The target was the Secretion system C-terminal sorting domain-containing protein from Weeksella.

Target sequence: MLLCSFFGFSLAQNAIRLKKDYPDFTINQSLLSIENKESCGFEIPSNNFQDAFGSVSSTIIFADDFVVQSHSKLTVKNVSFNLILKQENTIHSIDLYFYTNNDGQPGELIKKFAEVPVFSSEIVGQYENNEVRKVSLEIPEDFVLEGKDKDEVYWFGIFANADTDVIYWESSYVSNSQYSAGMLMDDVFWISQAELWGLDYVEYVFSITGDCEFLSTTDLEKVDLAISPNPTSDFLTIQSKNIIDRIEIYNNLGQKVLSRELKNSSKKIDVNSLSKGNYIIQITTEGESLFRRFIKN

Starting binder sequence: MSILEKMLKVVELLLETLKDSRFDRHYKKLKKLKDEIEELIEKDDDDDDDDNKEEIKKIFKKFLAILREILSSKHIKIKKN

Predicted complex (target, then binder):
Amino acid sequence: MLLCSFFGFSLAQNAIRLKKDYPDFTINQSLLSIENKESCGFEIPSNNFQDAFGSVSSTIIFADDFVVQSHSKLTVKNVSFNLILKQENTIHSIDLYFYTNNDGQPGELIKKFAEVPVFSSEIVGQYENNEVRKVSLEIPEDFVLEGKDKDEVYWFGIFANADTDVIYWESSYVSNSQYSAGMLMDDVFWISQAELWGLDYVEYVFSITGDCEFLSTTDLEKVDLAISPNPTSDFLTIQSKNIIDRIEIYNNLGQKVLSRELKNSSKKIDVNSLSKGNYIIQITTEGESLFRRFIKN
Amino acid sequence: MSILEKMLKVVELLLETLKDSRFDRHYKKLKKLKDEIEELIEKDDDDDDDDNKEEIKKIFKKFLAILREILSSKHIKIKKN
């Protein structure tokens, strides 16, 4: 995991008007920092524990969507989610469900991982006699999801095998996904939580991380492209003979932190606003995308 | 399956789940809703699509209202310390 010293939550830009009663999620690097590798993923961060839905230990599958970047393969390695249950209760294992997208709801089941053991469980908050626990799992076998010519939407659901059937899944106002979270009943009937409760949208708090392989086009050698300096402090220059259509910069959590249409504009990108850390820049040229890594000091 | 048929399947599952439970009032509401859905399925052959769409919307709203009552204990507002 490459935790950017970037605390995405100033993402909290949408939560600027919200009070924050918890520490900043720049976090506990330990959570995401145990390694090691080109990591990427998807995250819906906590929004100060304002709402929760569940129960994720019932026969109803609660699910939310996530995105795998275009032109990439994500090998899913870790998942985590914020669950709320009484302090005396124990989660023994988690069933994980992954679905395709069908017009804004879970489609075909791609994979179920049954009875995945809890890898770690960290208390991150409290509410009366309930604890907010960040539950983390390791995926027990290789599991690959792909982004194609566009960002690809998938769905993620859970079931908790526990000593209680009263376990809530923390909800968030921060929208990092395309559709609202909801409930899949009897595998046939989808209801979004937003529709059910008359809300603008609902997201569940979770993260999905793993190893990324970015799929190059066949014409990579025809695009003589370099970025410099690396590491950089203020500016990143793209050296290319081709016209650069667009750039997009992602942090080590896969969040897009900068996007700019270039076309015939300057190939010098101001990165002063980025926190120190590791980044991936996606450079779109002549209808093809290239990826480069850089370090921001 | 049509939206009515999907909804009926879920209502039947809920009726089985809630039978002889603390949700007796909701069970009774679901039984009435089941009858309304079945009646509308029989009428949904080929006649007036606009009238059917409005009745389907009304049934769906009733279903959501019952679900909100059943699921109220599964939605909590969390207030931090």
């Amino acid at each position: 995991m490459l935790l950017c010293s970037f605390f995405g939550f100033s993402l909290a830009q949408n939560a600027i008007r919200l009070k924050k009663d918890y520490p900043d999620f720049t976090i506990n690097q330990s959570l995401l920092s145990i390694e090691n590798k080109e990591s990427c993923g998807f995250e819906i961060p906590s929004n100060n524990f304002q709402d929760a839905f569940g129960s994720v230990s019932s026969t109803i599958i609660f699910a939310d969507d996530f995105v795998v970047q275009s032109h990439s393969k994500l090998t899913v390695k870790n998942v985590s989610f914020n669950l709320i249950l009484k302090q005396e209760n124990t989660i023994h294992s988690i069933d994980l469900y992954f679905y395709t997208n069908n017009d804004g709801q879970p489609g075909e089941l791609i994979k179920k991982f049954a009875e995945v053991p809890v890898f770690s469980s960290e208390i991150v908050g409290q509410y009366e006699n309930n604890e907010v626990r960040k539950v983390s799992l390791e995926i027990p076998e290789d599991f690959v999801l792909e982004g194609k010519d566009k960002d690809e939407v998938y769905w993620f659901g859970i079931f908790a095998n526990a000593d209680t059937d009263v376990i809530y899944w923390e909800s968030s106002y921060v929208s990092n996904s395309q559709y609202s979270a909801g409930m899949l009943m009897d595998d046939v009937f989808w209801i979004s939580q937003a529709e059910l409760w008359g809300l603008d949208y609902v997201e569940y708090v979770f993260s999905i991380t793993g190893d990324c392989e970015f799929l190059s086009t066949t014409d990579l050698e025809k695009v003589d492209l370099a970025i410099s300096p690396n590491p950089t402090s203020d500016f990143l220059t793209i050296q290319s003979k081709n016209i650069i259509d667009r750039i997009e910069i992602y942090n080590n959590l896969g969040q897009k932190v900068l996007s700019r249409e270039l076309k015939n504009s300057s190939k010098k990108i101001d990165v002063n606003s980025l926190s120190k850390g590791n980044y991936i820049i996606q450079i779109t040229t002549e209808g093809e995308s290239l990826f480069r890594r850089f370090i921001k000091n | 399956m049509s939206i009515l048929e999907k909804m009926l399947k879920v209502v039947e599952l809920l009726l089985e789940t809630l039978k002889d439970s603390r949700f007796d009032r909701h069970y009774k509401k679901l039984k009435k809703l089941k009858d309304e859905i079945e009646e509308l399925i029989e009428k949904d052959d080929d006649d007036d699509d606009d009238d059917n769409k409005e009745e389907i919307k009304k049934i769906f709203k009733k279903f959501l209202a019952i679900l909100r009552e059943i699921l109220s204990s599964k939605h909590i507002k969390i207030k931090k310390n």

All structures and effects of edits came from computation, and none was measured by experiment.

The first round changed binder aspartate 44 to alanine, at a position in helix 2 with no stable contact with the target. The edit was predicted to be neutral. Ala44 did not engage the target either, which probably explained why removing the charge mattered so little. The starting design remained the running best.

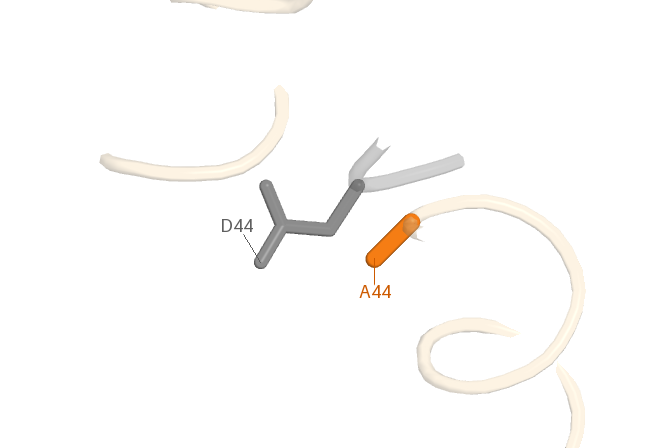
Aspartate 44 to alanine, with the old side chain gray and the new one orange; target residues, blue in the close-ups, lie too far away to be drawn here. Dashes in these pictures mark polar contacts in a single prediction; some don't hold up in repeat predictions, and the text doesn't count them.

Round two combined lysine 9 to tyrosine with lysine 79 to tyrosine. Lys9, in helix 1, had formed a salt bridge with target Asp186, while Lys79, in the binder's C-terminal tail, had only grazed target Phe49. The predicted effect was neutral, and neither edit was kept. Tyr9 hydrogen-bonded to target Asp186 and lay against it and Val188, perhaps compensating for the lost charge pair. Tyr79 merely brushed target Phe49 and Gln50.

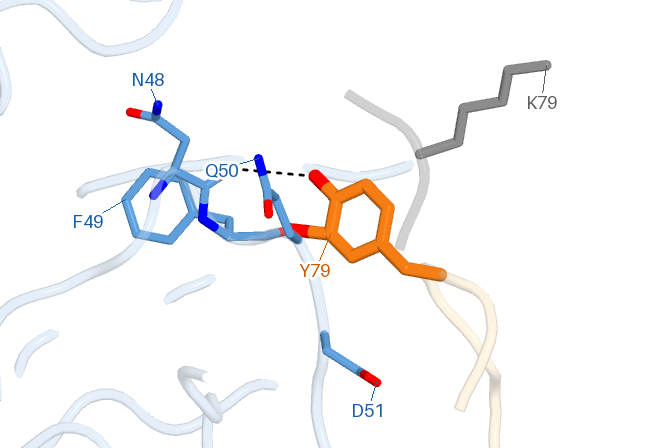
Lysine 79 to tyrosine beside target Asn48, Phe49, Gln50 and Asp51, with the old binder laid onto the new pose.

In round three, leucine 67 to phenylalanine enlarged a helix 3 residue that had rested on target Met185 and Leu196. This too was predicted to be neutral, and the leucine stayed. Phe67 kept both contacts and also reached target Met183 and Ile191, while binder Phe63 took over from Leu64 in touching Ile191. The larger ring seemed to redistribute the hydrophobic packing without improving it.

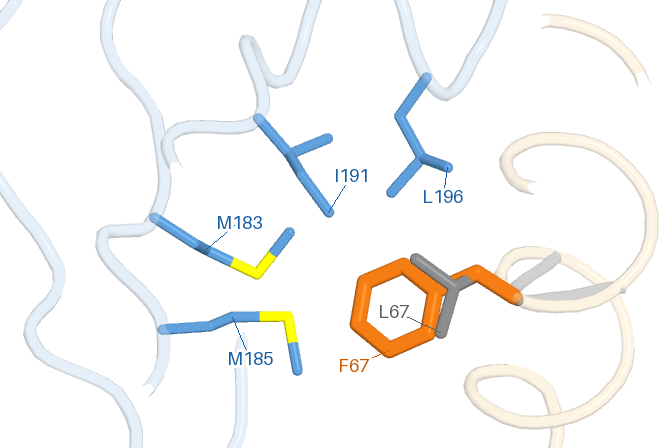
Leucine 67 to phenylalanine among target Met183, Met185, Ile191 and Leu196, with the old binder laid onto the new pose.

The fourth round changed histidine 75 to tyrosine in the tail, where the histidine had lain against target Phe53 and Trp197. Predicted to be beneficial, the edit entered the running best. The binder shifted on the target, and its Lys9 gained packing against target Asp186, but Tyr75 itself made only glancing contact with target Asp51. The tyrosine's own contacts did not explain the gain, which may have come from the altered pose.

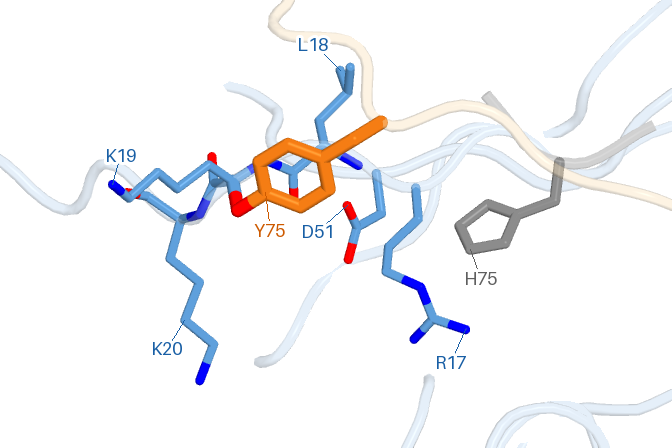
Histidine 75 to tyrosine with target Arg17, Leu18, Lys19, Lys20 and Asp51, the old binder being superimposed on the new pose.

Round five paired lysine 6 to methionine in helix 1 with phenylalanine 63 to tyrosine in helix 3. The original residues had touched target Val188 and Phe189, respectively. The pair was predicted to be strongly deleterious and was discarded. The variant could not be placed reliably on the target, so its contacts were unknown. A hydroxyl at position 63 may have been costly to bury against a nonpolar surface, but its effect could not be separated from that of losing Lys6.

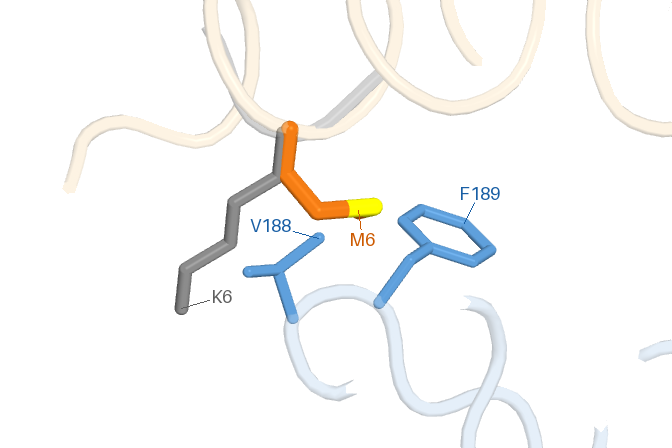
Lysine 6 to methionine near target Val188 and Phe189, with the variant laid onto the earlier design's pose.

Both edits of round six fell in helix 1: isoleucine 3 to glutamate and valine 10 to alanine. Ile3 had contacted target Phe189, and Val10 had sat against target Met185 and Phe189. Together they were predicted to be beneficial, and both were carried forward. Glu3 made no lasting contact, whereas Ala10 kept both of the valine's partners. In the shifted pose, binder Leu13 and Phe63 reached target Met185, although binder Lys9 lost its packing against target Asp186. A smaller residue at position 10 may have let its neighbours settle closer to the target, but neither edit was tested alone.

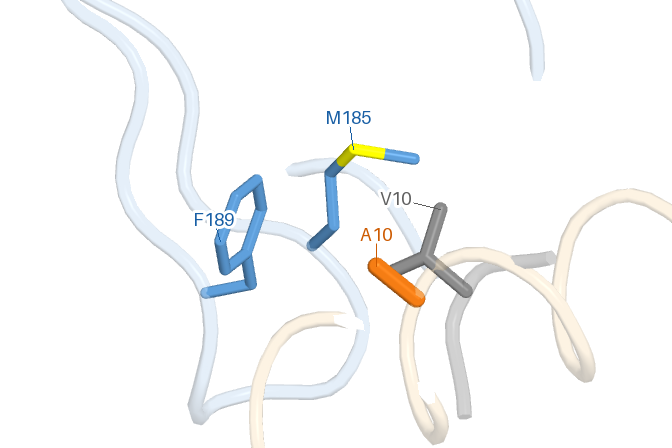
Valine 10 to alanine beside target Met185 and Phe189.

Round seven introduced methionine 7 to tyrosine and arginine 68 to methionine. Met7, in helix 1, had leaned on target Phe189. Arg68, in helix 3, had lain along target Leu196 and Trp197 and hydrogen-bonded to the Leu196 backbone. A strongly deleterious effect was predicted, and the running best stood. Tyr7 still touched Phe189, and Met68 contacted target Leu11, Leu196 and Trp197, but the hydrogen bond was gone. So were the salt bridge from binder Lys9 to target Asp186 and the contacts of binder Leu13 and Phe60 with target Thr59 and Glu195, respectively. The inability of a methionine side chain to donate a hydrogen bond was one plausible cause, and the added bulk at position 7 another.

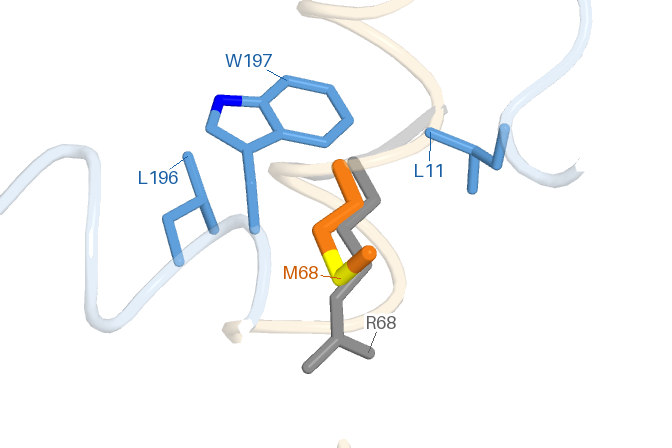
Arginine 68 to methionine with target Leu11, Leu196 and Trp197, the old binder being superimposed on the new pose.

Round eight made three edits: phenylalanine 60 to lysine, leucine 71 to phenylalanine and lysine 79 to phenylalanine. In helix 3, Phe60 had touched target Phe189 and Glu195, and Leu71 had touched target Val56, Met183 and Trp197. Lys79 by then had no consistent partner. The combination was predicted to be beneficial and became the running best. Lys60 formed a salt bridge with target Glu195, Phe71 rested on target Val56 and Met183, and Phe79 only skimmed target Phe49. Binder Leu64 also reached target Leu196, and binder Lys77 paired with target Asp51, while Lys9 lost its salt bridge. A positive charge facing the glutamate and an aromatic ring on a nonpolar patch were both reasonable sources of the gain, though no single edit could be credited.

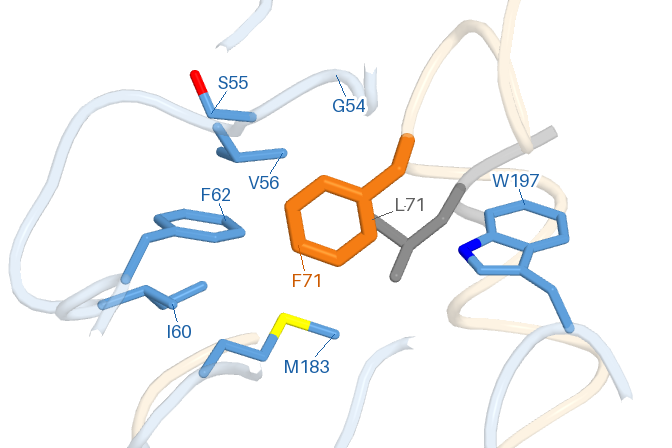
Leucine 71 to phenylalanine among target residues including Val56, Ile60, Phe62, Met183 and Trp197.

In round nine, arginine 68 to tyrosine accompanied lysine 74 to glutamine. Arg68 had retained its hydrogen bond and packing at target Leu196 and Trp197, and Lys74, in the tail, had lightly touched target Ala52 and Phe53. These edits were predicted to be deleterious and were dropped. Tyr68 preserved the packing without the hydrogen bond, and Gln74 met target Ser5 as the pose moved. Binder Leu67 and Ser72 gained contact with target Ile191 and Trp197, respectively, but binder Leu64 and Leu67 left target Leu196, and binder Ile76 lost its backbone hydrogen bond to target Ala52. The arginine may have been holding helix 3 in register, although Gln74 could also have contributed.

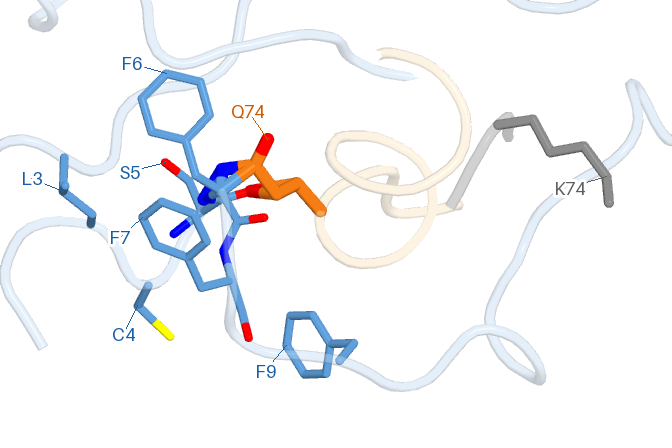
Lysine 74 to glutamine near target Ser5 and its neighbours Leu3, Cys4, Phe6, Phe7 and Phe9, with the old binder laid onto the new pose.

The tenth round changed arginine 68 to glutamate, again opposite target Leu196 and Trp197, and serine 72 to arginine, at a loop position with no stable contact. The prediction was strongly deleterious, leaving the running best unchanged. No dependable model of the complex emerged. A charged glutamate could not have donated a hydrogen bond to a backbone carbonyl, and the new arginine four residues along apparently offered no rescue, if it was not itself harmful.

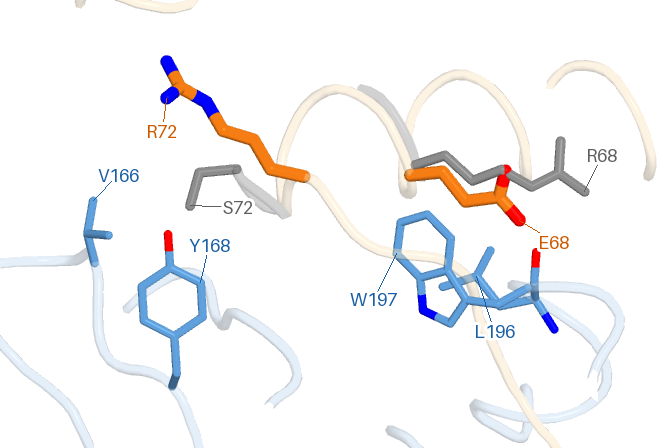
Arginine 68 to glutamate and serine 72 to arginine near target Val166, Tyr168, Leu196 and Trp197, with the variant laid onto the earlier design's pose.

Round eleven joined lysine 9 to arginine with lysine 77 to glycine. Lys9 had been resting against target Asp186 and Val188, and Lys77 had formed a salt bridge with target Asp51. The two edits were predicted to be beneficial as a pair and were retained. Arg9 kept the packing, restored the salt bridge to Asp186 and hydrogen-bonded to that residue's backbone. The pose shifted, and the Gly77 backbone hydrogen-bonded to target Ser55, while binder Tyr75 and Ile76 lost the contacts they then had with target Phe53 and Ala52. Arginine's ability to engage side chain and backbone at once may have helped, as may glycine's flexibility.

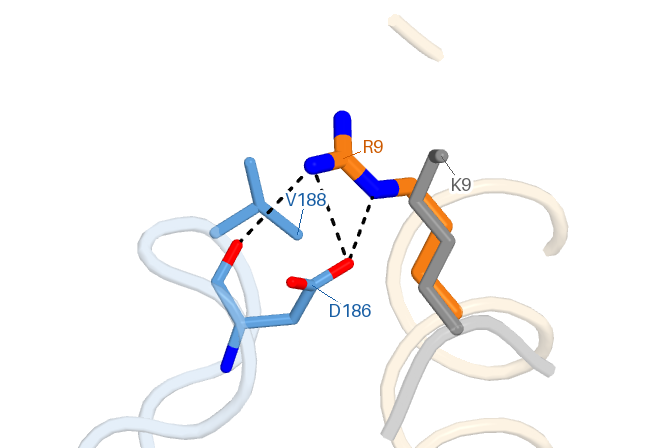
Lysine 9 to arginine beside target Asp186 and Val188.

Round twelve changed aspartate 46 to glycine, in the loop after helix 2, and asparagine 81 to glutamine, at the binder's C-terminus. Neither residue had engaged the target. The result was predicted to be neutral, and the edits were not kept. Although the pose moved, the new residues likewise found no partners, which probably accounted for the lack of effect.

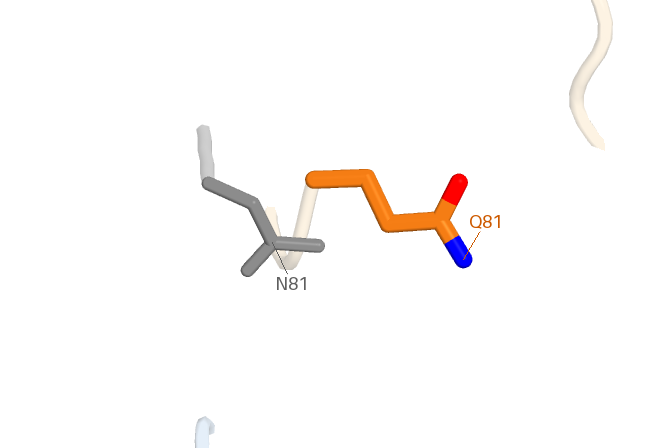
Asparagine 81 to glutamine, with the old binder laid onto the new pose and no target residue near enough to draw.

In round thirteen, glutamate 39 to alanine removed a helix 2 charge that had made no persistent contact. The edit was predicted to be neutral and was set aside. Ala39 stayed off the interface despite a shift in pose, consistent with helix 2 having little direct role in recognition.

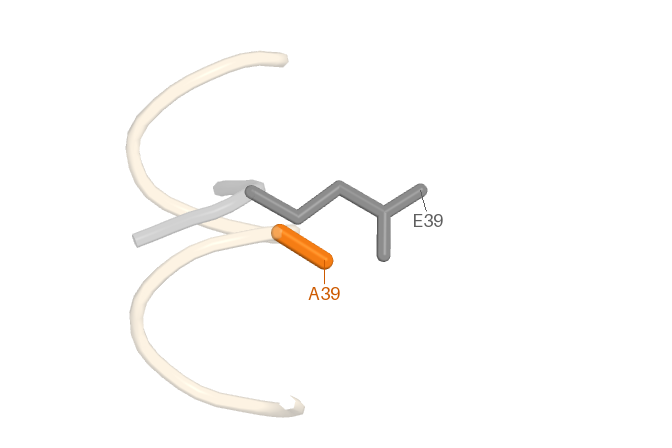
Glutamate 39 to alanine, with no target residue within drawing range.

Round fourteen combined lysine 60 to asparagine with arginine 68 to leucine. Lys60 had paired with target Glu195, and Arg68 had engaged target Leu196 and Trp197. The variant was predicted to be strongly deleterious and was not adopted. Its position on the target was too uncertain for contacts to be assigned. Asparagine lacked the charge for the salt bridge and leucine a side-chain donor for the hydrogen bond, so helix 3 may have lost both polar anchors.

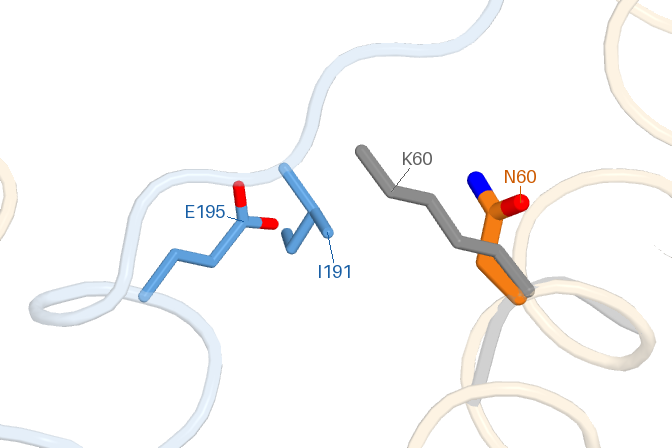
Lysine 60 to asparagine near target Ile191 and Glu195, with the variant laid onto the earlier design's pose.

The best design overall was that of round eleven, carrying Glu3, Arg9, Ala10, Lys60, Phe71, Tyr75, Gly77 and Phe79. Relative to the start, these edits together were predicted to be strongly beneficial, and the interface was modelled with confidence.

Final binder sequence: MSELEKMLRAVELLLETLKDSRFDRHYKKLKKLKDEIEELIEKDDDDDDDDNKEEIKKIKKKFLAILREIFSSKYIGIFKN

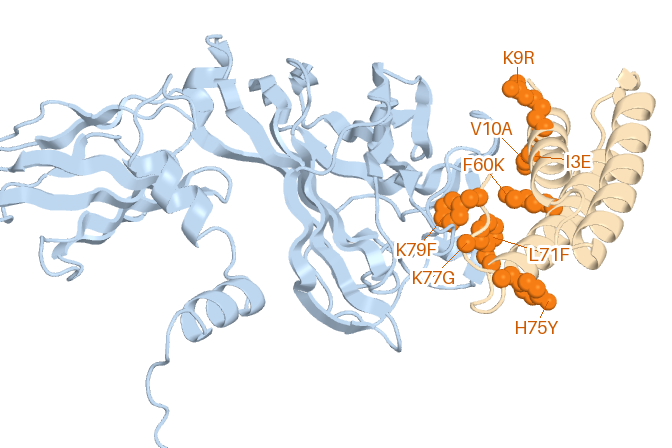
The final complex, with the target pale blue, the binder pale orange and side chains that differ from the start shown as orange spheres.

The predictions favored a binder whose helices 1 and 3 covered the target's hydrophobic strands and adjoining helix. Binder Met7, a small Ala10, Leu13, Leu14 and Phe63 covered target Met185 and Phe189, with binder Lys6 lying across Val188 and Phe189. Binder Leu64 and Leu67 met target Leu196, and an aromatic Phe71 sat against target Ile60, Phe62 and Met183. Around this core, the favored side chains were basic: Arg9 for target Asp186, Lys60 for target Glu195 and Arg68 for the backbone of target Leu196. The tail's contacts were more changeable, ending with Ile76 on target Tyr168 and the Gly77 backbone at target Ser55.

The predictions argued most consistently against replacing binder Arg68, since every variant lacking it fared worse, although each also carried a second edit. They also disfavored combining Met6 with Tyr63, and showed no gain from enlarging Leu67 to phenylalanine or from the edits away from the interface at binder positions 39, 44, 46 and 81.